Biochemist: This site mixes greasy side chains with polar and charged ones, so a binder must cover the former without stranding the latter. The target is a STAS/SEC14 domain-containing protein from Xanthomonadaceae, possibly just one domain of it.

Target: MAEPTFRIEYQRNGDTLRARFSGDNSALDTLVACWMALAEELRRDPPAALLVVDEMQGAAPDPDELAQFVQSMVGLGFEGVRVAYVEAYALQVPEAEVGEILAREQGFQVRVFGNEAAAAVWLRHGMA

Starting nanobody: EVQLVESGGGLVQAGGSLRLSCVASGIGSNLLWAAWYRQPPGNERDWVATIFSSSTYYADSVKGRFTVSRDNAKNTLYLQMNSLEPEDTATYYCWDVTNNIWGQGTLVTVSS

Structure prediction before any mutation:
């Protein structure tokens, strides 16, 4: 069946899990597979903070698909985890911010950034 | 109107097996993106398994024991549960993620 067209690199530092996504995210099933894999890694040793550095290429899902995707993440281990999402492609930041809004409506603690340095600072200081 | 009806629950001895069914009806329901959740007595609903298109995903507590599958011709989602443990006792719910519709649940009781 379909092979994954993505790679995730993990790094752990204290209570922070860093995940860097790379590859081709041109299909909804790639998005689902990537975040399901991340959820599995998260559950192995639940962190207080998650830094996602998204370097995937491809268009964002439409808003309805994105809402369905966010709903599908409920109960998978992201609850109570502060998530900083770094969108590597500046033109895609507005689309990522739609996901942030949808995630917050589901009760997730998510914030989108255009660069990793800003995200890392926010995660270090947002312990409250 | 989309409706989901779970069935197949019941009382089973530890080590036993059950197969749950979730029949979807209504325009637009195809169960391509669907999941099983369970709610143990007095607890919150826990994720069990997800199916998206041809890919399947499992909670750690059920990996290797449970299998989710879909029969497109019957518009039915299945959960095959093997090597059941008392900790698997719960009401099991089918969820159509695309339509955000839940079934009414089917009770599974695993006795020691």

Structural biologist: Every structure and binding outcome here comes from computation, not measurement. Numbering is sequential along each chain, with no antibody scheme. The site is mostly helical, including the target's Leu28, Val32, Met36, Gln68, Gln71 and Ser72, with a loop from Val74 to Leu76.

Biochemist: Start with W95L in CDR3, where the binder's Trp95 packs against the target's Gln71 and Ser72. What is its effect?

Structural biologist: Predicted binding improves, and this becomes the working design. Leu95 only grazes Gln71, but the binder's Val97 gains the target's Gln68, and its Thr50 replaces Trp47 against the target's Met36. Removing bulk may let neighbours settle.

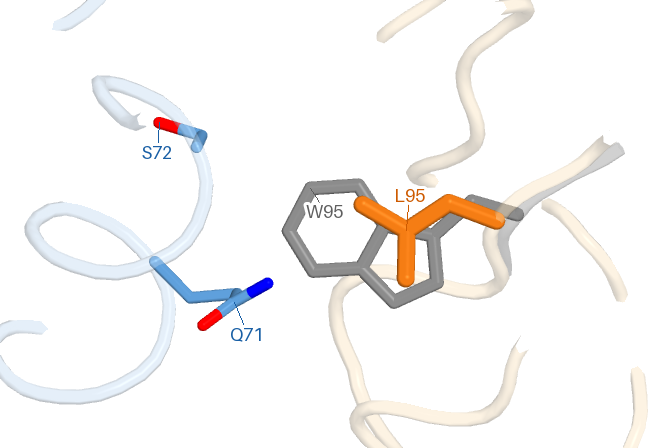
W95L beside the target's Gln71 and Ser72, with the old side chain gray, the new one orange and target residues blue. These views use one predicted model apiece and draw its polar contacts as dashes; a bond that most other predictions lack is treated as absent in the text.

Biochemist: In CDR2, Tyr57 lies against the target's Val32, Ala33 and Met36, while CDR3's Thr98 brushes its Gln68. How would Y57R with T98G change the interaction?

Structural biologist: It would weaken it greatly, by prediction, leaving no reliable pose. Charge on a greasy patch or a floppier loop could be responsible.

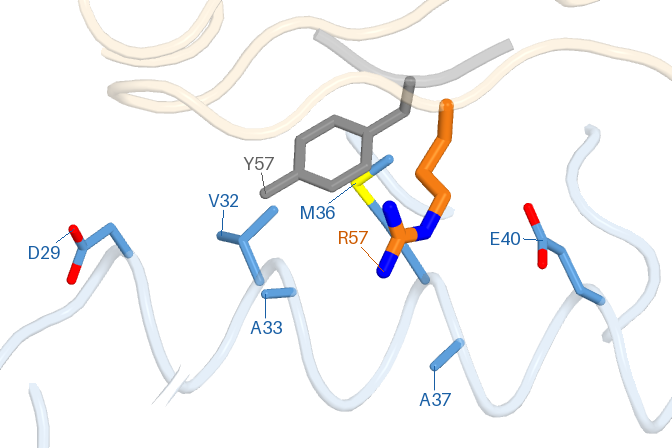
Y57R near the target's Val32, Ala33 and Met36.

Biochemist: CDR3's Val97 touches the target's Gln68 and Ser72. Would swapping to V97L improve our hit?

Structural biologist: Yes, a predicted improvement, and it stays. Leu97 covers Gln71 and Ser72, probably through its longer reach. The binder's Trp47 gains the target's Gly75, Asp60 forms a salt bridge to its Arg43, and the Thr98 backbone hydrogen-bonds to its Gln68. However, the binder's Tyr57 leaves Ala33, and its Asn100 loses a hydrogen bond to Gln71.

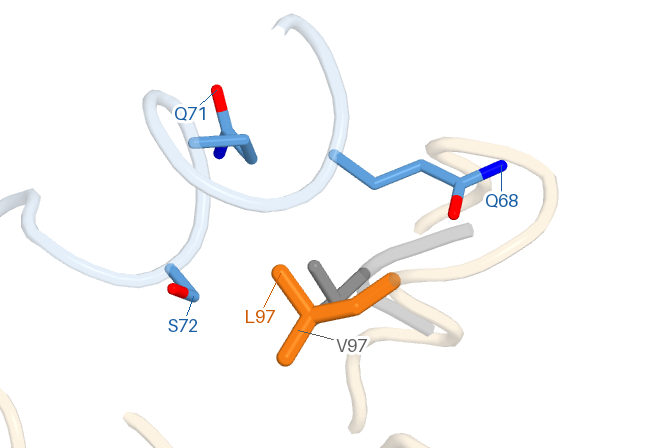
V97L beside the target's Gln68, Gln71 and Ser72.

Biochemist: CDR1's Trp33 spans the target's Leu28, Val32, Gln68, Phe69 and Ser72. Characterise the effect of W33F.

Structural biologist: Modelled binding suffers, so the edit is dropped. Phe33 retains only Gln68, and the binder's Thr98 loses its hydrogen bond, although Tyr57 regains the target's Ala33. In this setting the smaller ring apparently covers too little.

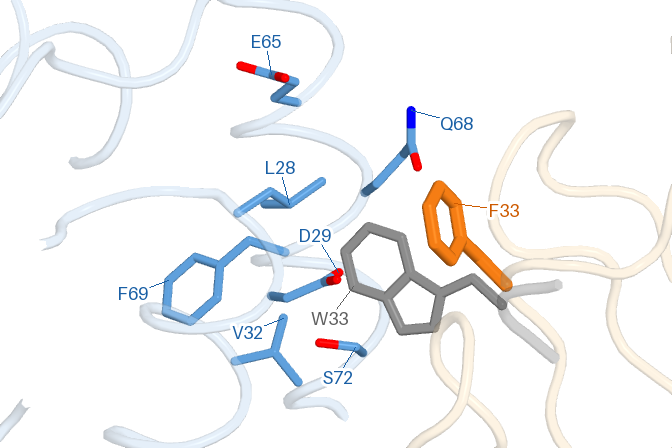
W33F among the target's Leu28, Val32, Gln68, Phe69 and Ser72.

Biochemist: Our Tyr57 rests on the target's Met36, and our Leu97 on its Gln71 and Ser72. What would Y57S plus L97Y do?

Structural biologist: It would be expected to weaken binding sharply, and no convincing pose emerges. Serine may leave Met36 uncovered, or tyrosine may crowd the helix.

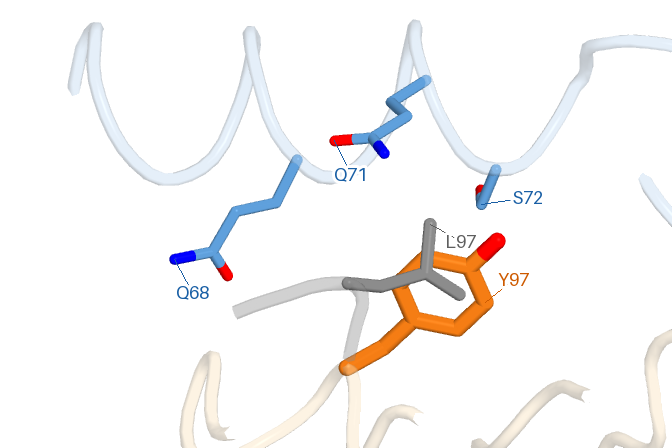
L97Y beside the target's Gln68, Gln71 and Ser72.

Biochemist: CDR2's Phe52 contacts the target's Leu28, Asp29 and Val32, and CDR3's Asn100 skims its Gln71. Would F52Y with N100I be an upgrade?

Structural biologist: Yes, the model ranks it higher, and both edits carry forward. Tyr52 keeps the same partners, Ile100 lies along the target's Ala67, Gln68 and Gln71, and the binder's Tyr37 adds packing against the target's Val74. Isoleucine plausibly suits glutamine's hydrocarbon stem, but neither edit is tested alone.

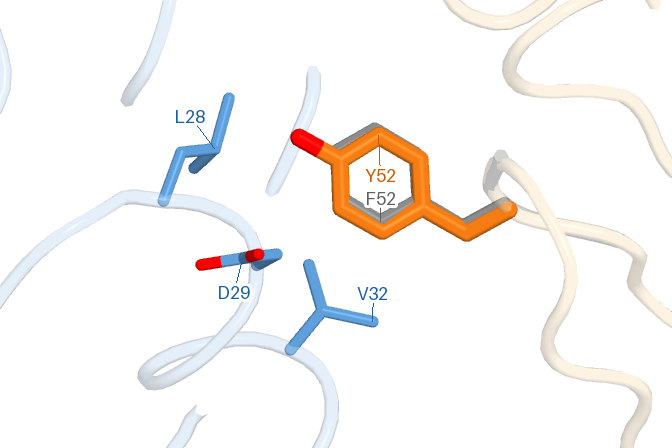
F52Y beside the target's Leu28, Asp29 and Val32.

Biochemist: Next come Y58R, L97D and I100H. CDR2's Tyr58 grazes the target's Arg43, while our Leu97 and Ile100 cover the helix around its Gln71. What is the effect?

Structural biologist: Predicted binding suffers badly, with no dependable pose. Burying aspartate, losing aliphatic packing or placing arginine near Arg43 could each contribute.

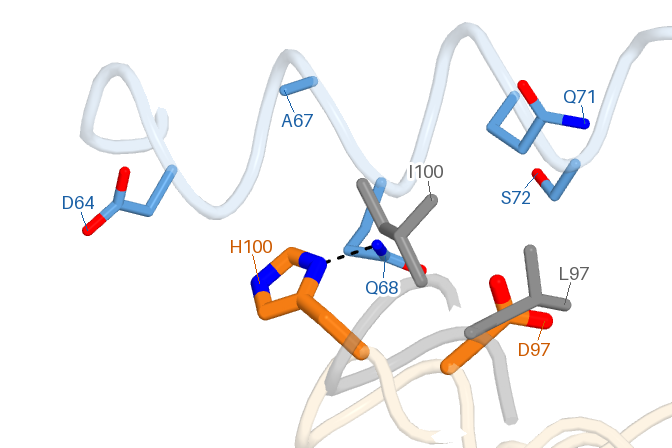
I100H and L97D near the target's Ala67, Gln68, Gln71 and Ser72.

Biochemist: CDR3's Asn99 has no lasting contact with the target. How would N99R change the interaction?

Structural biologist: It likely wouldn't, according to the model, so the working design stands. Arginine finds no steady partner either.

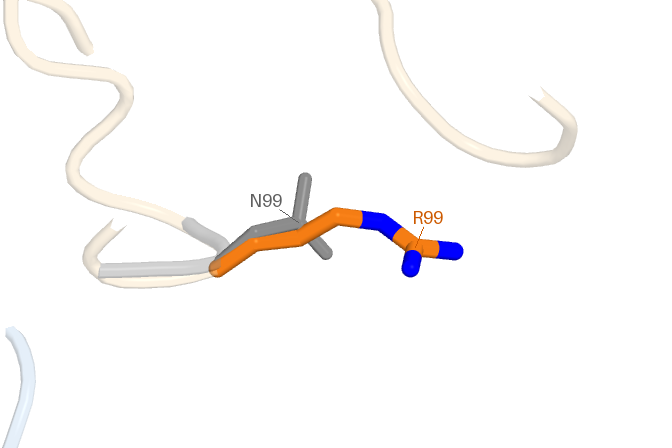
N99R, with no target residue close enough to be drawn.

Biochemist: CDR2's Ser55 also lacks a steady contact. Would S55Q improve our hit?

Structural biologist: No, it's a lateral change in the prediction, and isn't kept. Even the longer glutamine fails to engage the target consistently.

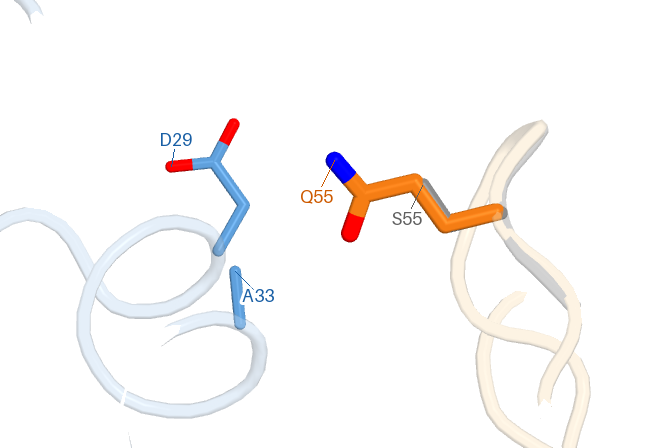
S55Q near the target's Asp29 and Ala33.

Biochemist: Take Y57I, Y58E and L95Q together. The old residues respectively touch the target's Met36, brush its Arg43 and pack against its Gln71. How does binding respond?

Structural biologist: Computed binding suffers heavily. Ile57 reaches the target's Met36 and Glu40, but Glu58 forms no salt bridge with Arg43, and Gln95 hardly meets Gln71. The binder's Trp47 gains Arg43 and its Tyr52 hydrogen-bonds to Asp29, yet packing is lost on the target's Val74, on its Ala67, and between our Thr50 and Met36. The polar gains seemingly cannot replace that packing.

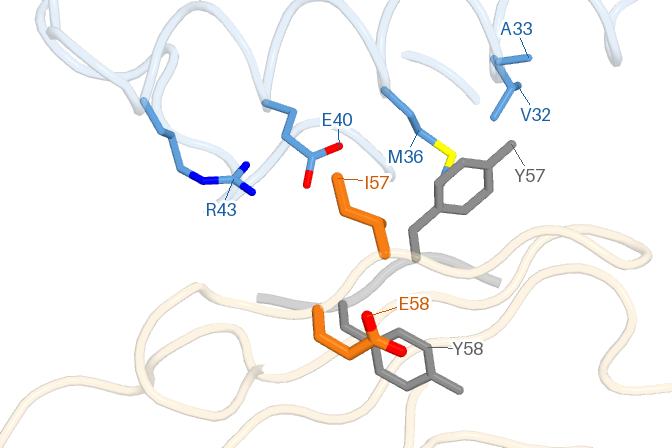
Y57I and Y58E near the target's Met36, Glu40 and Arg43.

Biochemist: Our Thr50 meets the target's Met36, and our Leu97 and Ile100 flank its Gln71. How would T50L, L97Y and I100W change things?

Structural biologist: They would weaken predicted binding severely, with no trustworthy pose. All the side chains grow, so crowding is a reasonable guess.

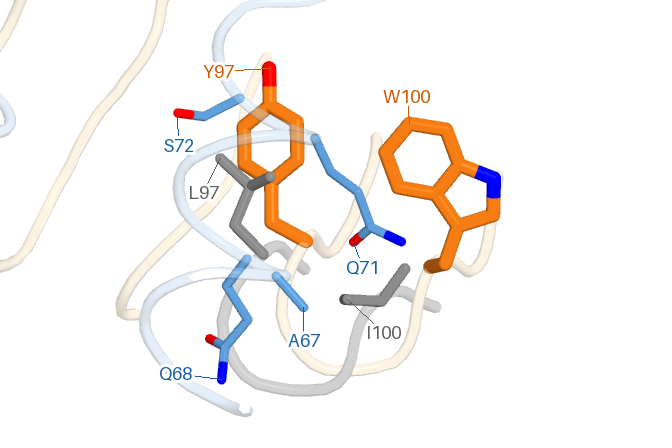
L97Y and I100W near the target's Ala67, Gln68, Gln71 and Ser72.

Biochemist: Would L97G alone be an improvement, replacing the leucine that sits on the target's Gln71 and Ser72?

Structural biologist: No, a major predicted setback, with no credible pose. This isolates the position: glycine removes the packing side chain and may also loosen CDR3.

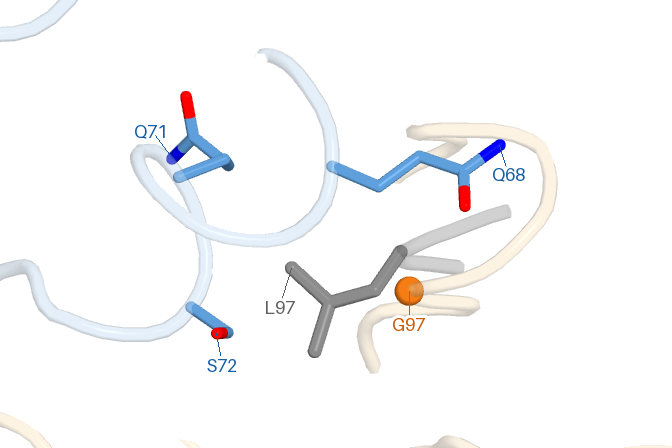
L97G beside the target's Gln68, Gln71 and Ser72.

Biochemist: Our Tyr57 touches the target's Met36, and our Thr98 backbone hydrogen-bonds to its Gln68. Characterise Y57V with T98H.

Structural biologist: Modelled binding suffers greatly. His98 keeps the backbone bond and the binder's Tyr52 gains a hydrogen bond to the target's Asp29, but Val57 scarcely reaches Met36 and the salt bridge to Arg43 disappears. Lost coverage is a possible cause, though histidine isn't cleared.

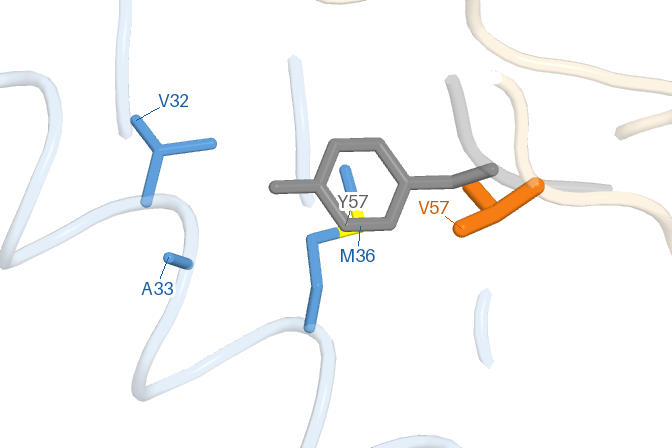
Y57V near the target's Val32, Ala33 and Met36.

Biochemist: How would Y57N with Y58I alter the interaction, given that those tyrosines contact the target's Met36 and, faintly, its Arg43?

Structural biologist: It would be predicted to weaken it drastically, and no pose is reliable. Asparagine is probably a poor cover for methionine, but both rings go at once.

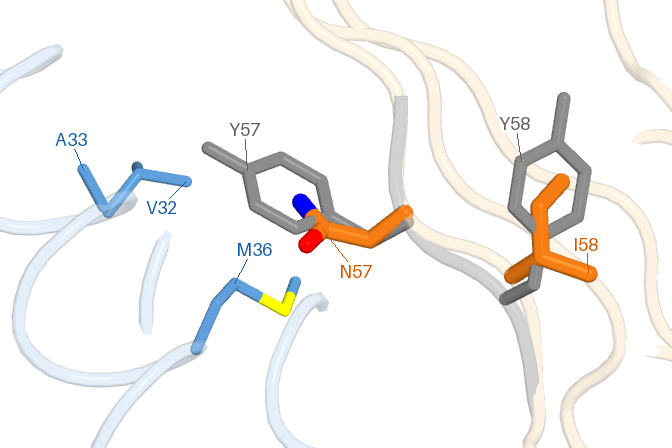
Y57N and Y58I, with the variant laid onto the earlier design's pose, near the target's Val32, Ala33 and Met36.

Biochemist: Now L32I, W33F and N99R. Our Leu32 and Asn99 make no steady contact, while Trp33 still spans the target's Leu28, Val32, Gln68, Phe69 and Ser72. Is swapping worthwhile?

Structural biologist: Yes, a computed improvement, and it becomes the working design. Phe33 holds all those partners except Phe69. The binder's Trp47 regains the target's Met36, while its Thr98 loses the backbone bond. Ile32 and Arg99 stay unengaged. Earlier, W33F alone was unfavourable and N99R neutral, so Ile32 or the edits adopted since may position the ring differently. The contacts don't settle it.

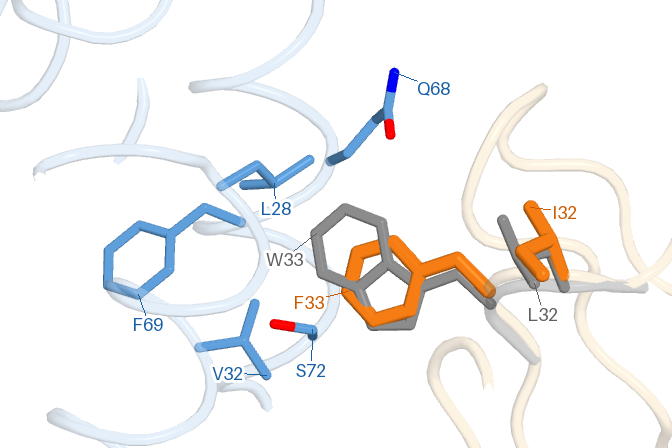
W33F and L32I near the target's Leu28, Val32, Gln68, Phe69 and Ser72.

Biochemist: With our Phe33 on the target's Leu28, Val32, Gln68 and Ser72, and our Thr50 on its Met36, what is the effect of F33I plus T50V?

Structural biologist: Predicted binding suffers markedly, and the nanobody adopts a different pose. Ile33 meets the target's Ile101, Leu102 and Glu105, and Val50 its Pro63. Losing the ring or the threonine hydroxyl may undermine the original fit.

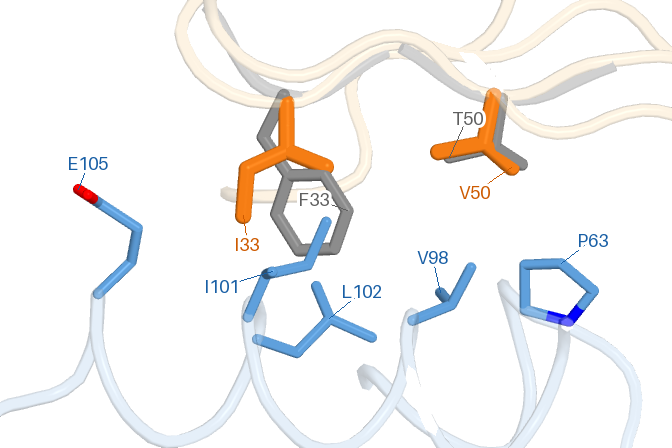
F33I and T50V, with the old binder laid onto the new pose, near the target's Pro63, Ile101, Leu102 and Glu105.

Biochemist: Which design comes out best overall?

Structural biologist: The one carrying L32I, W33F, F52Y, W95L, V97L, N99R and N100I. Its predicted binding is far better than the start's, with a confidently modelled interface.

Final nanobody: EVQLVESGGGLVQAGGSLRLSCVASGIGSNLIFAAWYRQPPGNERDWVATIYSSSTYYADSVKGRFTVSRDNAKNTLYLQMNSLEPEDTATYYCLDLTRIIWGQGTLVTVSS

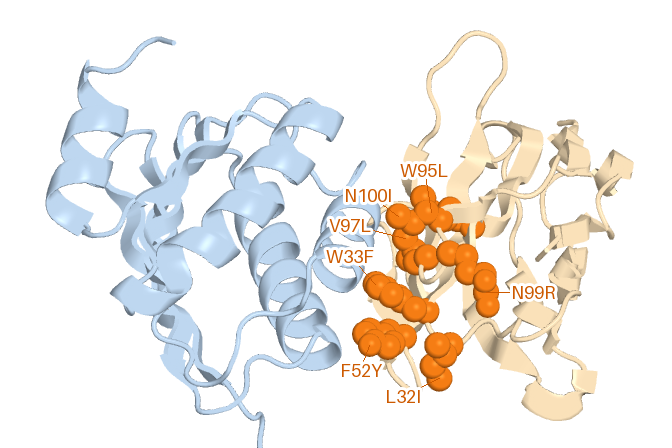
The final complex, with the target pale blue, the binder pale orange and side chains that differ from the start as orange spheres.

Biochemist: So what does this target want from a binder?

Structural biologist: The predictions favour aromatic rings at binder positions 33, 52 and 57, covering the target's Leu28, Val32, Ala33 and Met36, with Thr50 also against Met36. Whether 33 prefers tryptophan or phenylalanine depends on context. Along the target's Gln71 helix, they favour medium aliphatic side chains: Leu95, Leu97 and Ile100.

The framework contributes too. The binder's Tyr37 hydrogen-bonds to the backbone of the target's Val74, and its Trp47 covers Met36, Gly75 and Leu76. Its Asp60 and Lys63 pair with the target's Arg43 and Glu40, respectively. Single edits at binder positions 55 and 99 make little predicted difference.

Above all, the predictions argue against glycine at 97. Tyrosine or aspartate there, and any tested replacement of Tyr57, also look risky, though those edits only ever appear alongside others.